User: The target is a bacterial antibiotic biosynthesis monooxygenase and the binder is a nanobody, each numbered sequentially along its chain. How does the starting design sit?

Target: MDRKPFTILVGINLKPGYAQEFLALLDDIIEPMRREESFIDVVALQNQDDPDSIVLYETWLDRHEFETVQRKRDYRRAYEERLPQILREPRTITFFDAVRDVRASQPA

Starting design: QVQLVESGGALVQPGGSLRLSCAASGFTSRILLMRWYRQAPGKEREWVAGMNGRFGTKSYEDSVKGRFTISRDDARNTVYLQMNSLKPEDTAVYYCNVISDGEYWGQGTQVTVSS

A model of the two together, with the target as the first chain:
Amino acid sequence: MDRKPFTILVGINLKPGYAQEFLALLDDIIEPMRREESFIDVVALQNQDDPDSIVLYETWLDRHEFETVQRKRDYRRAYEERLPQILREPRTITFFDAVRDVRASQPA
Amino acid sequence: QVQLVESGGALVQPGGSLRLSCAASGFTSRILLMRWYRQAPGKEREWVAGMNGRFGTKSYEDSVKGRFTISRDDARNTVYLQMNSLKPEDTAVYYCNVISDGEYWGQGTQVTVSS
């Protein structure tokens, strides 16, 4: 079955001082998450001017499976329960197609 | 007209080595993930090795760790699977799998490890 990869940007805006706790929670779910057949990668981007503002740049293989299975994984329970308590506003999730993905072409 | 063409499958004795190649052509978007799968007779296709196209991170199924190495030649648009210390249980059809703007599969190449 042909699946189409997609990207999400997850906006995480934490209460002051909670970045390290958030990253620890994230690390706990990344270990099992990275073993999922439909997982491609994640980059956690910390805002240089606000360390409590983080964007997760995630790429997955199948949006339907992500929405119906991946978001509901048991190993996400502690993360999903704690996150609302440390966020200063609800997280955002926006779905994208990659329409340009360019590499540097100049080797030394 | 994306194409993935595997080659390098052969009959080898236990303890032998093979290098599989997967020549990729026709991709207009960046390759995000490159993987090798295998399917033995009467069994489900199983993941063997993967390499993230953005970051180059490699991963392996436990039974092949230390024996198999995935790699890539960007200039030739080719993905490799170096297989060392081959065992009879490695006998299978090996498939190249590439994720880019979609999911693509090659036709497979037969590896047989037999005395």

Advisor: All structures and binding effects here are computed, not measured. In CDR1, R30 forms a salt bridge with target D101 but lies near target R103, L32 rests against target P5 and I40, and R35 pairs with target E37.

In CDR2, N52 hydrogen-bonds to target D41 and the I40 backbone. R54 forms salt bridges with target D41 and D101 and a hydrogen bond with T59, while F55 covers target D41 and V43.

In CDR3, I99 lies against target P5 and L61, and E103 holds target R3 through a salt bridge and a backbone hydrogen bond.

User: What does S29M do in CDR1?

Advisor: Predicted binding is about unchanged. Serine has no lasting contact, whereas methionine reaches target A98, V99, R100 and D101. The added contact brings no clear benefit, so the start remains the running best.

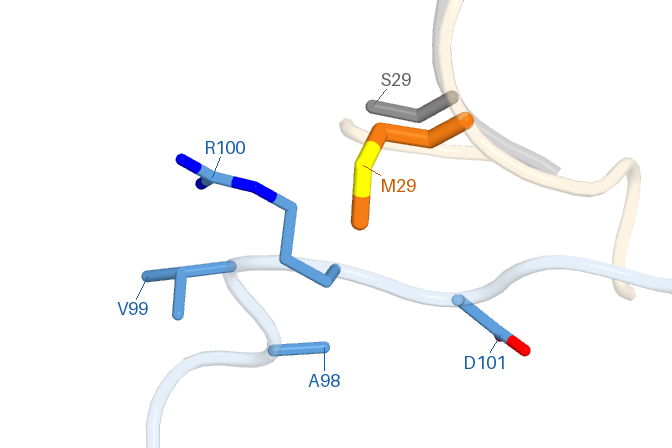
S29M near target A98, V99, R100 and D101, with the old side chain gray, the new one orange and target residues blue. Each close-up shows one of several predicted models, with close polar atoms joined by dashes; the text follows the consensus of the predictions, so the two can differ.

User: How about L32Y with R54Y?

Advisor: The pair is predicted to impair binding severely. No reliable pose emerges, so the new contacts are unknown. Tyrosine may crowd L32's place by target P5 and I40, and it cannot reproduce R54's salt bridges. Either edit could be responsible.

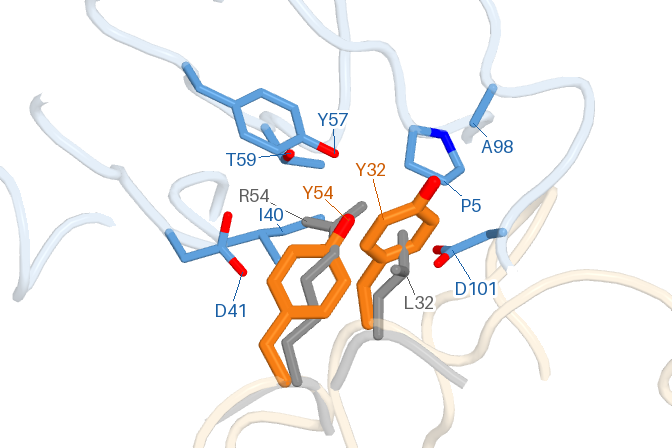
L32Y and R54Y laid onto the earlier pose, near target P5, I40, D41 and D101.

User: And R35Y with F55I?

Advisor: This is a large predicted loss, with no dependable pose. The edits remove the charge facing target E37 and the aromatic ring over target D41 and V43, and their costs cannot be separated.

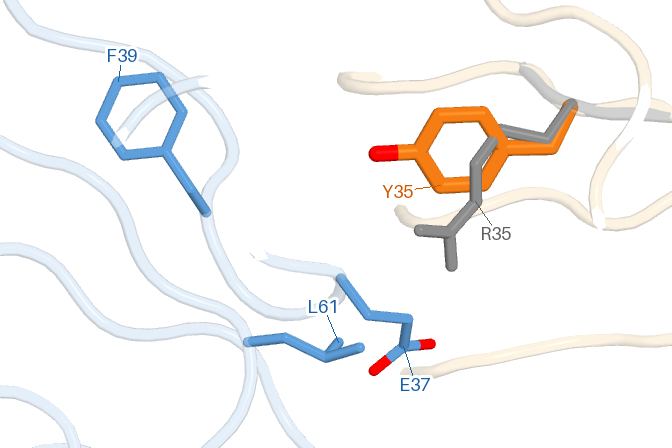
R35Y laid onto the earlier pose, near target E37, F39 and L61.

User: What happens with L33G and E103R?

Advisor: The modelled interaction gets much weaker, and the binder's placement becomes uncertain. L33 only grazes target F39 and I40, while E103 pairs with target R3. An arginine there would plausibly repel R3, though glycine could also loosen CDR1.

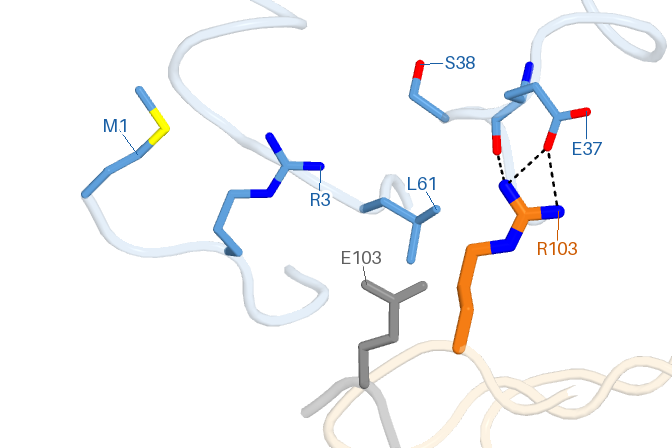
E103R near target R3, E37 and L61.

User: What about G102E in CDR3?

Advisor: Predicted binding stays about level, and the edit is not kept. Glycine brushes target R3, K4 and P5. Glutamate ends up near the like charge of target D2 and forms no salt bridge with the basic residues nearby.

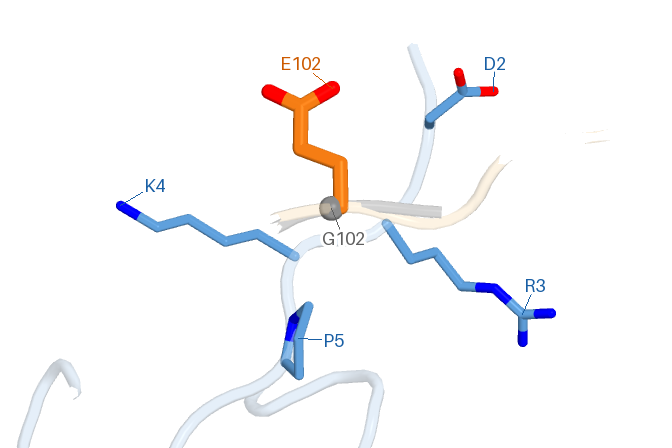
G102E near target D2, R3, K4 and P5.

User: How does N52D with E103L fare?

Advisor: It is predicted to destabilize the complex greatly, leaving no trustworthy pose. Aspartate would put a negative charge where N52 hydrogen-bonds to target D41, and leucine cannot form E103's salt bridge with target R3. Both are plausible causes.

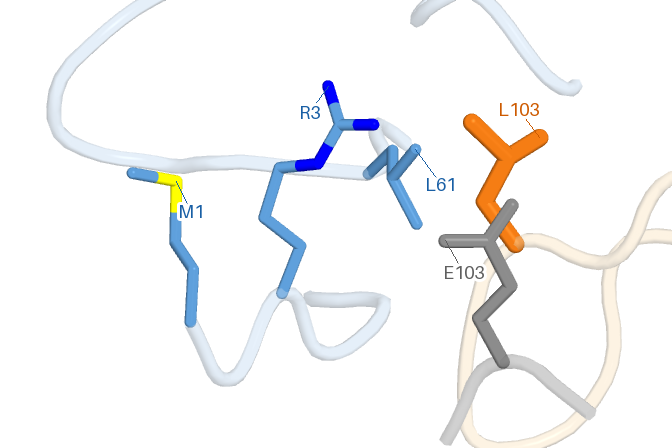
E103L near target M1, R3 and L61.

User: And R54H alone?

Advisor: It is predicted to bind far more weakly, and no convincing pose remains. This single edit shows how much the model depends on R54. Histidine is shorter and mostly neutral, so it probably cannot replace arginine's links to target D41, D101 and T59.

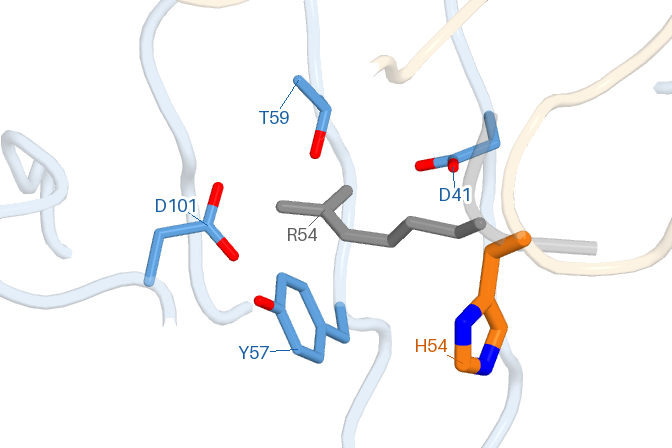
R54H near target D41, Y57, T59 and D101.

User: What does L32I with R54Y do?

Advisor: The predicted loss is large, with no settled pose. Isoleucine keeps a hydrophobic group for target P5 and I40, but tyrosine removes the charge facing target D41 and D101. Given R54H, that could suffice, so the trial says little about isoleucine.

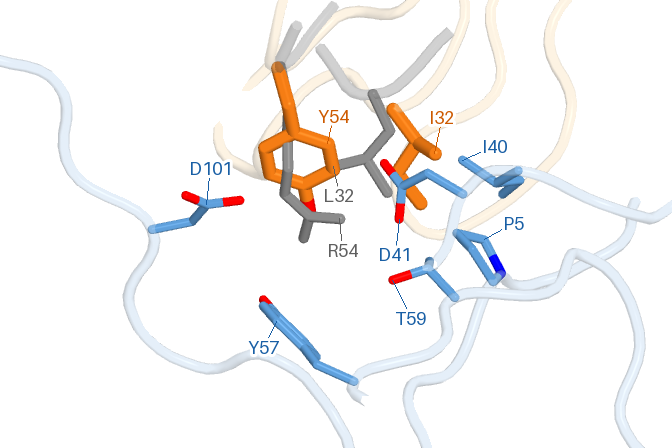
L32I and R54Y laid onto the earlier pose, near target P5, I40, D41 and D101.

User: What about G102W?

Advisor: It is predicted to improve binding and becomes the running best. Where glycine made only glancing contact, tryptophan lies against target D2, R3 and K4. Its broad ring probably buries surface along this loop without the negative charge that glutamate brought.

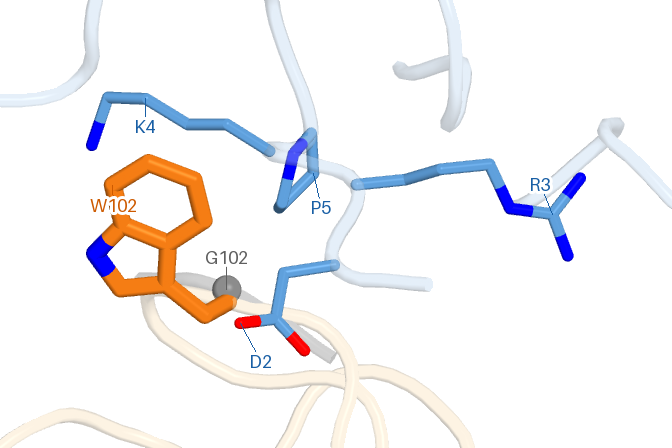
G102W near target D2, R3, K4 and P5.

User: How does R54L do on that design?

Advisor: The modelled interaction gets far weaker, with no reliable pose even though W102 is present. Leucine offers neither a charge for target D41 and D101 nor a hydrogen bond for T59, suggesting that this site needs more than bulk.

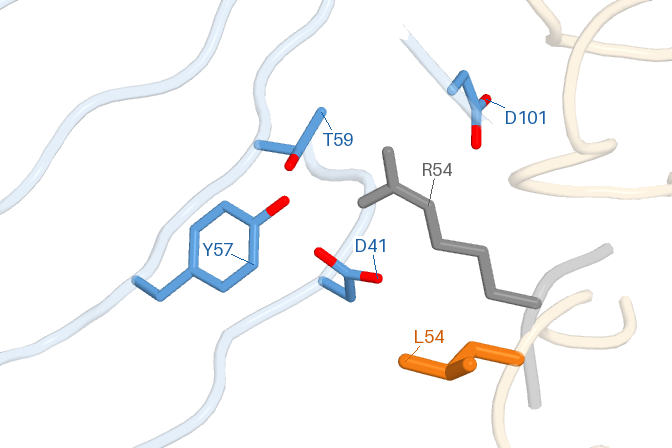
R54L near target D41, Y57, T59 and D101.

User: And T57I with D101E, both on the binder?

Advisor: Together they are predicted to impair binding. Position 57 loses its faint contact with target R34, and position 101 still only skims target K4 and P5. Elsewhere, N52 loses its bond to the target I40 backbone, and R54 its links to target T59 and D101. A shift in CDR2 may explain this, but which edit causes it is unclear.

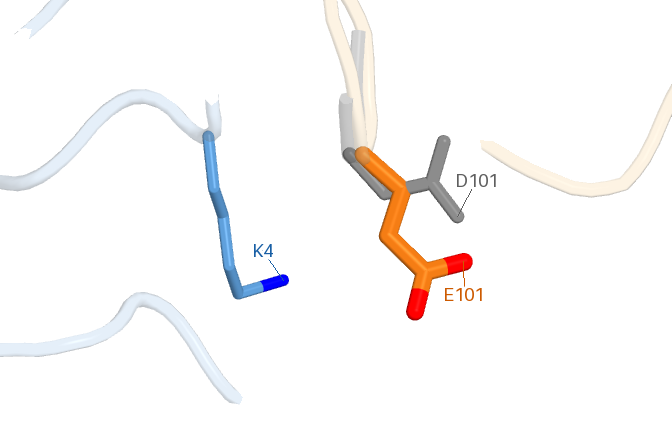
Binder D101E near target K4.

User: What happens with R30I and R35Q?

Advisor: This variant is predicted to bind more weakly. Isoleucine still touches target D101 and R103 but lacks R30's salt bridge. Glutamine gives up R35's bonds to target E37, and R54 now sits against the like-charged target R103. Any of these could contribute.

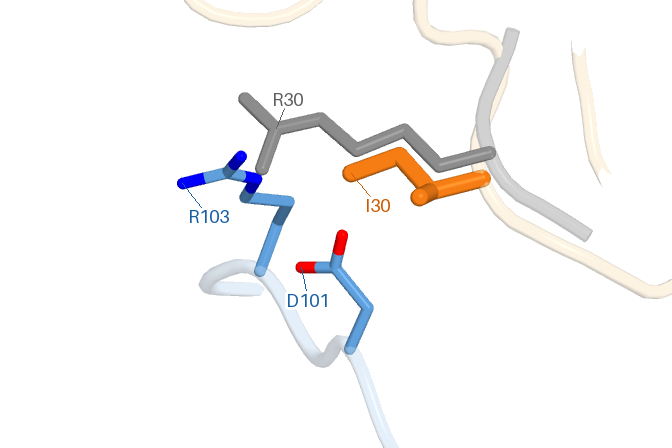
R30I near target D101 and R103.

User: How about R30G with L33Q?

Advisor: This is a predicted gain, and both edits join the running best. Glycine gives up the salt bridge with target D101 but also removes a positive charge beside target R103. The backbones of binder I31 and G53 now hydrogen-bond to R103, although R54 is also near it. Q33 rests against target I40, which leucine only grazed. Making room for R103 may help, but neither edit is tested alone.

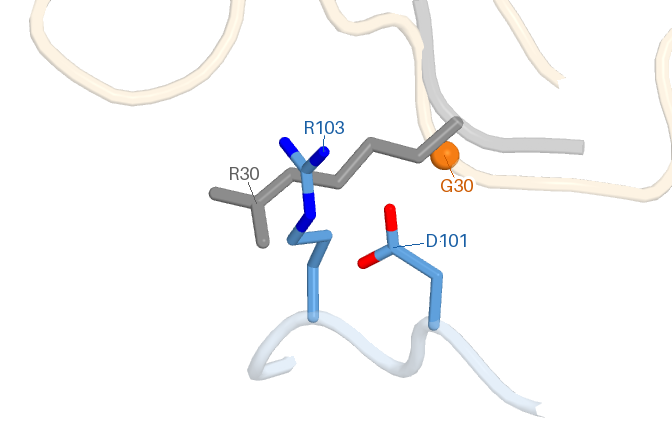
R30G near target D101 and R103.

User: And L32V with I99V?

Advisor: The pair is predicted to destabilize the complex. V32 loses leucine's contact with target P5 and only brushes target I40, D101 and R103. V99 still meets target P5 and L61. Each side chain is a carbon smaller, so looser packing is a likely reason.

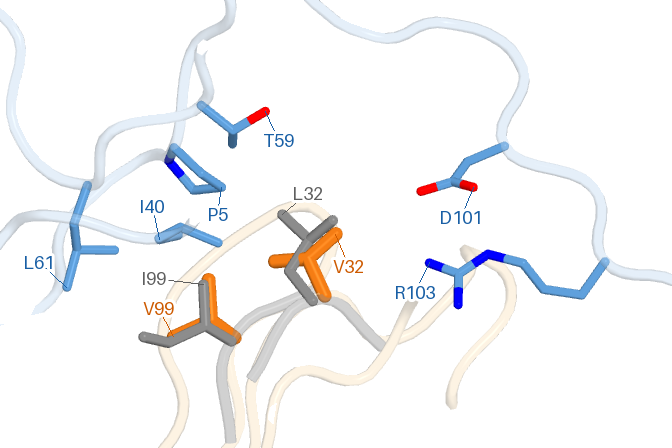
L32V and I99V near target P5, I40, L61, D101 and R103.

User: What does R54L with F55W do?

Advisor: It is predicted to bind much more weakly, without a credible pose. Leucine again removes the salt bridges to target D41 and D101. Since R54L alone is so costly, whether tryptophan suits F55's place over target D41 and V43 stays open.

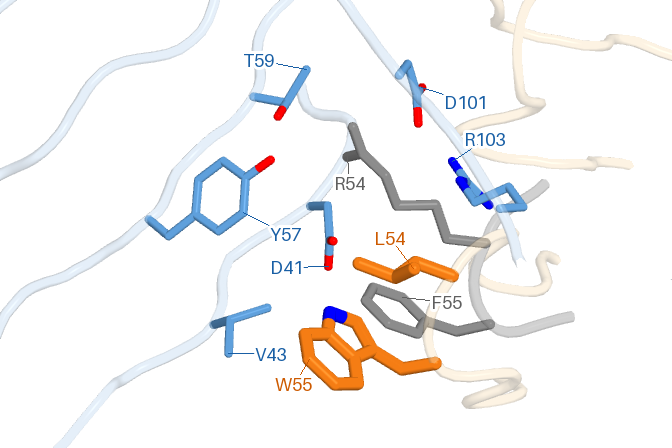
R54L and F55W near target D41, V43, T59 and D101.

User: What about S29M with I31V?

Advisor: The modelled interaction gets stronger, making this the running best. M29 gains contact with target A98, V99 and R100, and V31 keeps the backbone bond to target R103, while R54 loses its salt bridge with target D101. S29M alone changes little in the starting design, so the gain could come from valine, the remodelled CDR1 or the combination.

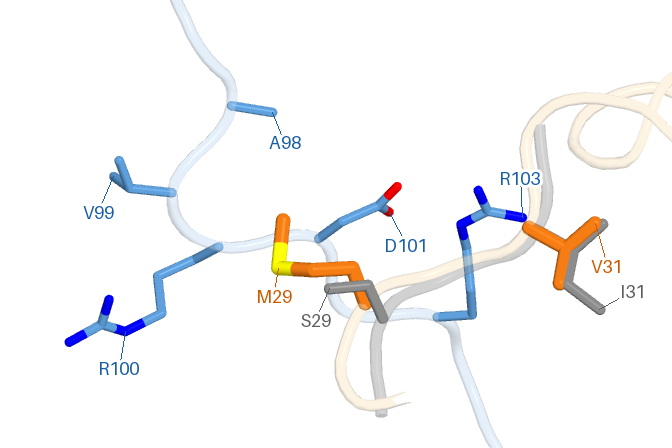
S29M and I31V near target A98, V99, R100, D101 and R103.

User: How does L32F with F55T fare?

Advisor: It is predicted to impair binding sharply. F32 adds target I40 and T59 to leucine's contact with P5, and R54 regains target D101. However, T55 loses hold of target D41 and V43, and M29 leaves its patch. The missing ring, or a CDR1 displaced by the larger residue, may outweigh the additions.

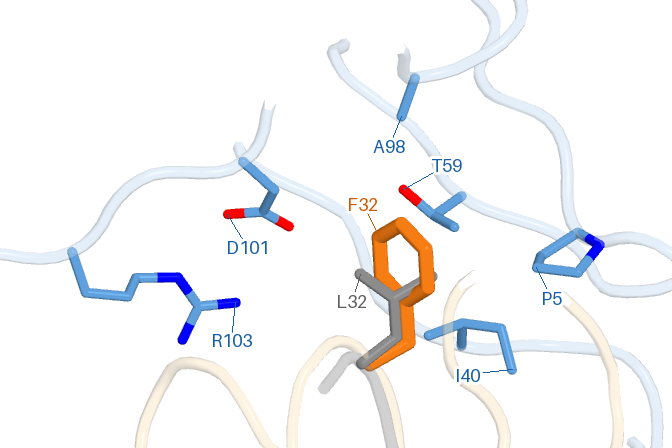
L32F near target P5, I40 and T59.

User: And W102P?

Advisor: This is a large predicted loss, with no dependable pose. Proline removes the ring lying along target D2, R3 and K4. Glycine holds a pose without that ring, so proline probably also distorts the backbone next to binder E103.

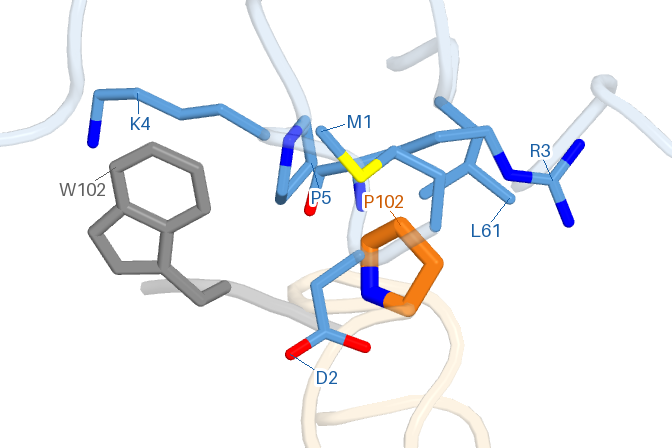
W102P laid onto the earlier pose, near target D2, R3, K4 and P5.

User: Which design is best overall?

Advisor: The one carrying S29M, R30G, I31V, L33Q and G102W. It is predicted to bind far more tightly than the start, with a confidently modelled interface.

Final design: QVQLVESGGALVQPGGSLRLSCAASGFTMGVLQMRWYRQAPGKEREWVAGMNGRFGTKSYEDSVKGRFTISRDDARNTVYLQMNSLKPEDTAVYYCNVISDWEYWGQGTQVTVSS

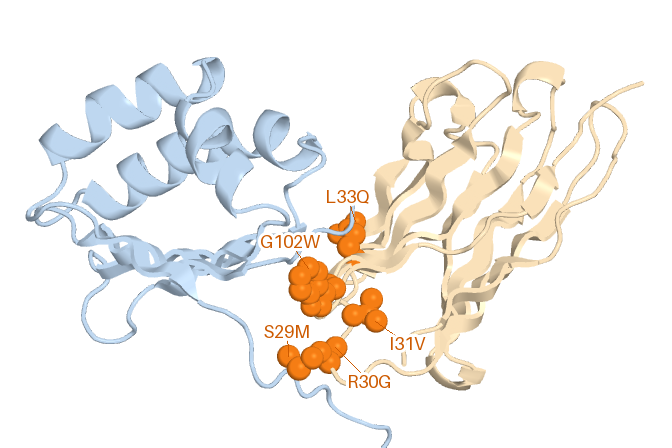
The final complex, with the target pale blue, the binder pale orange and side chains that differ from the start as orange spheres.

User: What does this target want from a binder?

Advisor: The predictions most clearly favor two side chains, both supported by single edits: arginine at 54, pairing with target D41 and bonding to T59, and tryptophan at 102, covering target D2, R3 and K4.

Evidence from paired edits is less certain. It favors keeping charged R35 and E103 opposite target E37 and R3, neutral polar N52 by target D41, aromatic F55 over target D41 and V43, and hydrophobic L32 and I99 around target P5. In CDR1, the predictions favor G30 with Q33, which leaves the binder backbone bonded to target R103, and then M29 with V31.

They argue against replacing R54, putting proline at 102, shrinking 32 and 99 together, or combining edits that strip away the charge pairs at 35 and 103. Extra contact alone does not guarantee a predicted gain.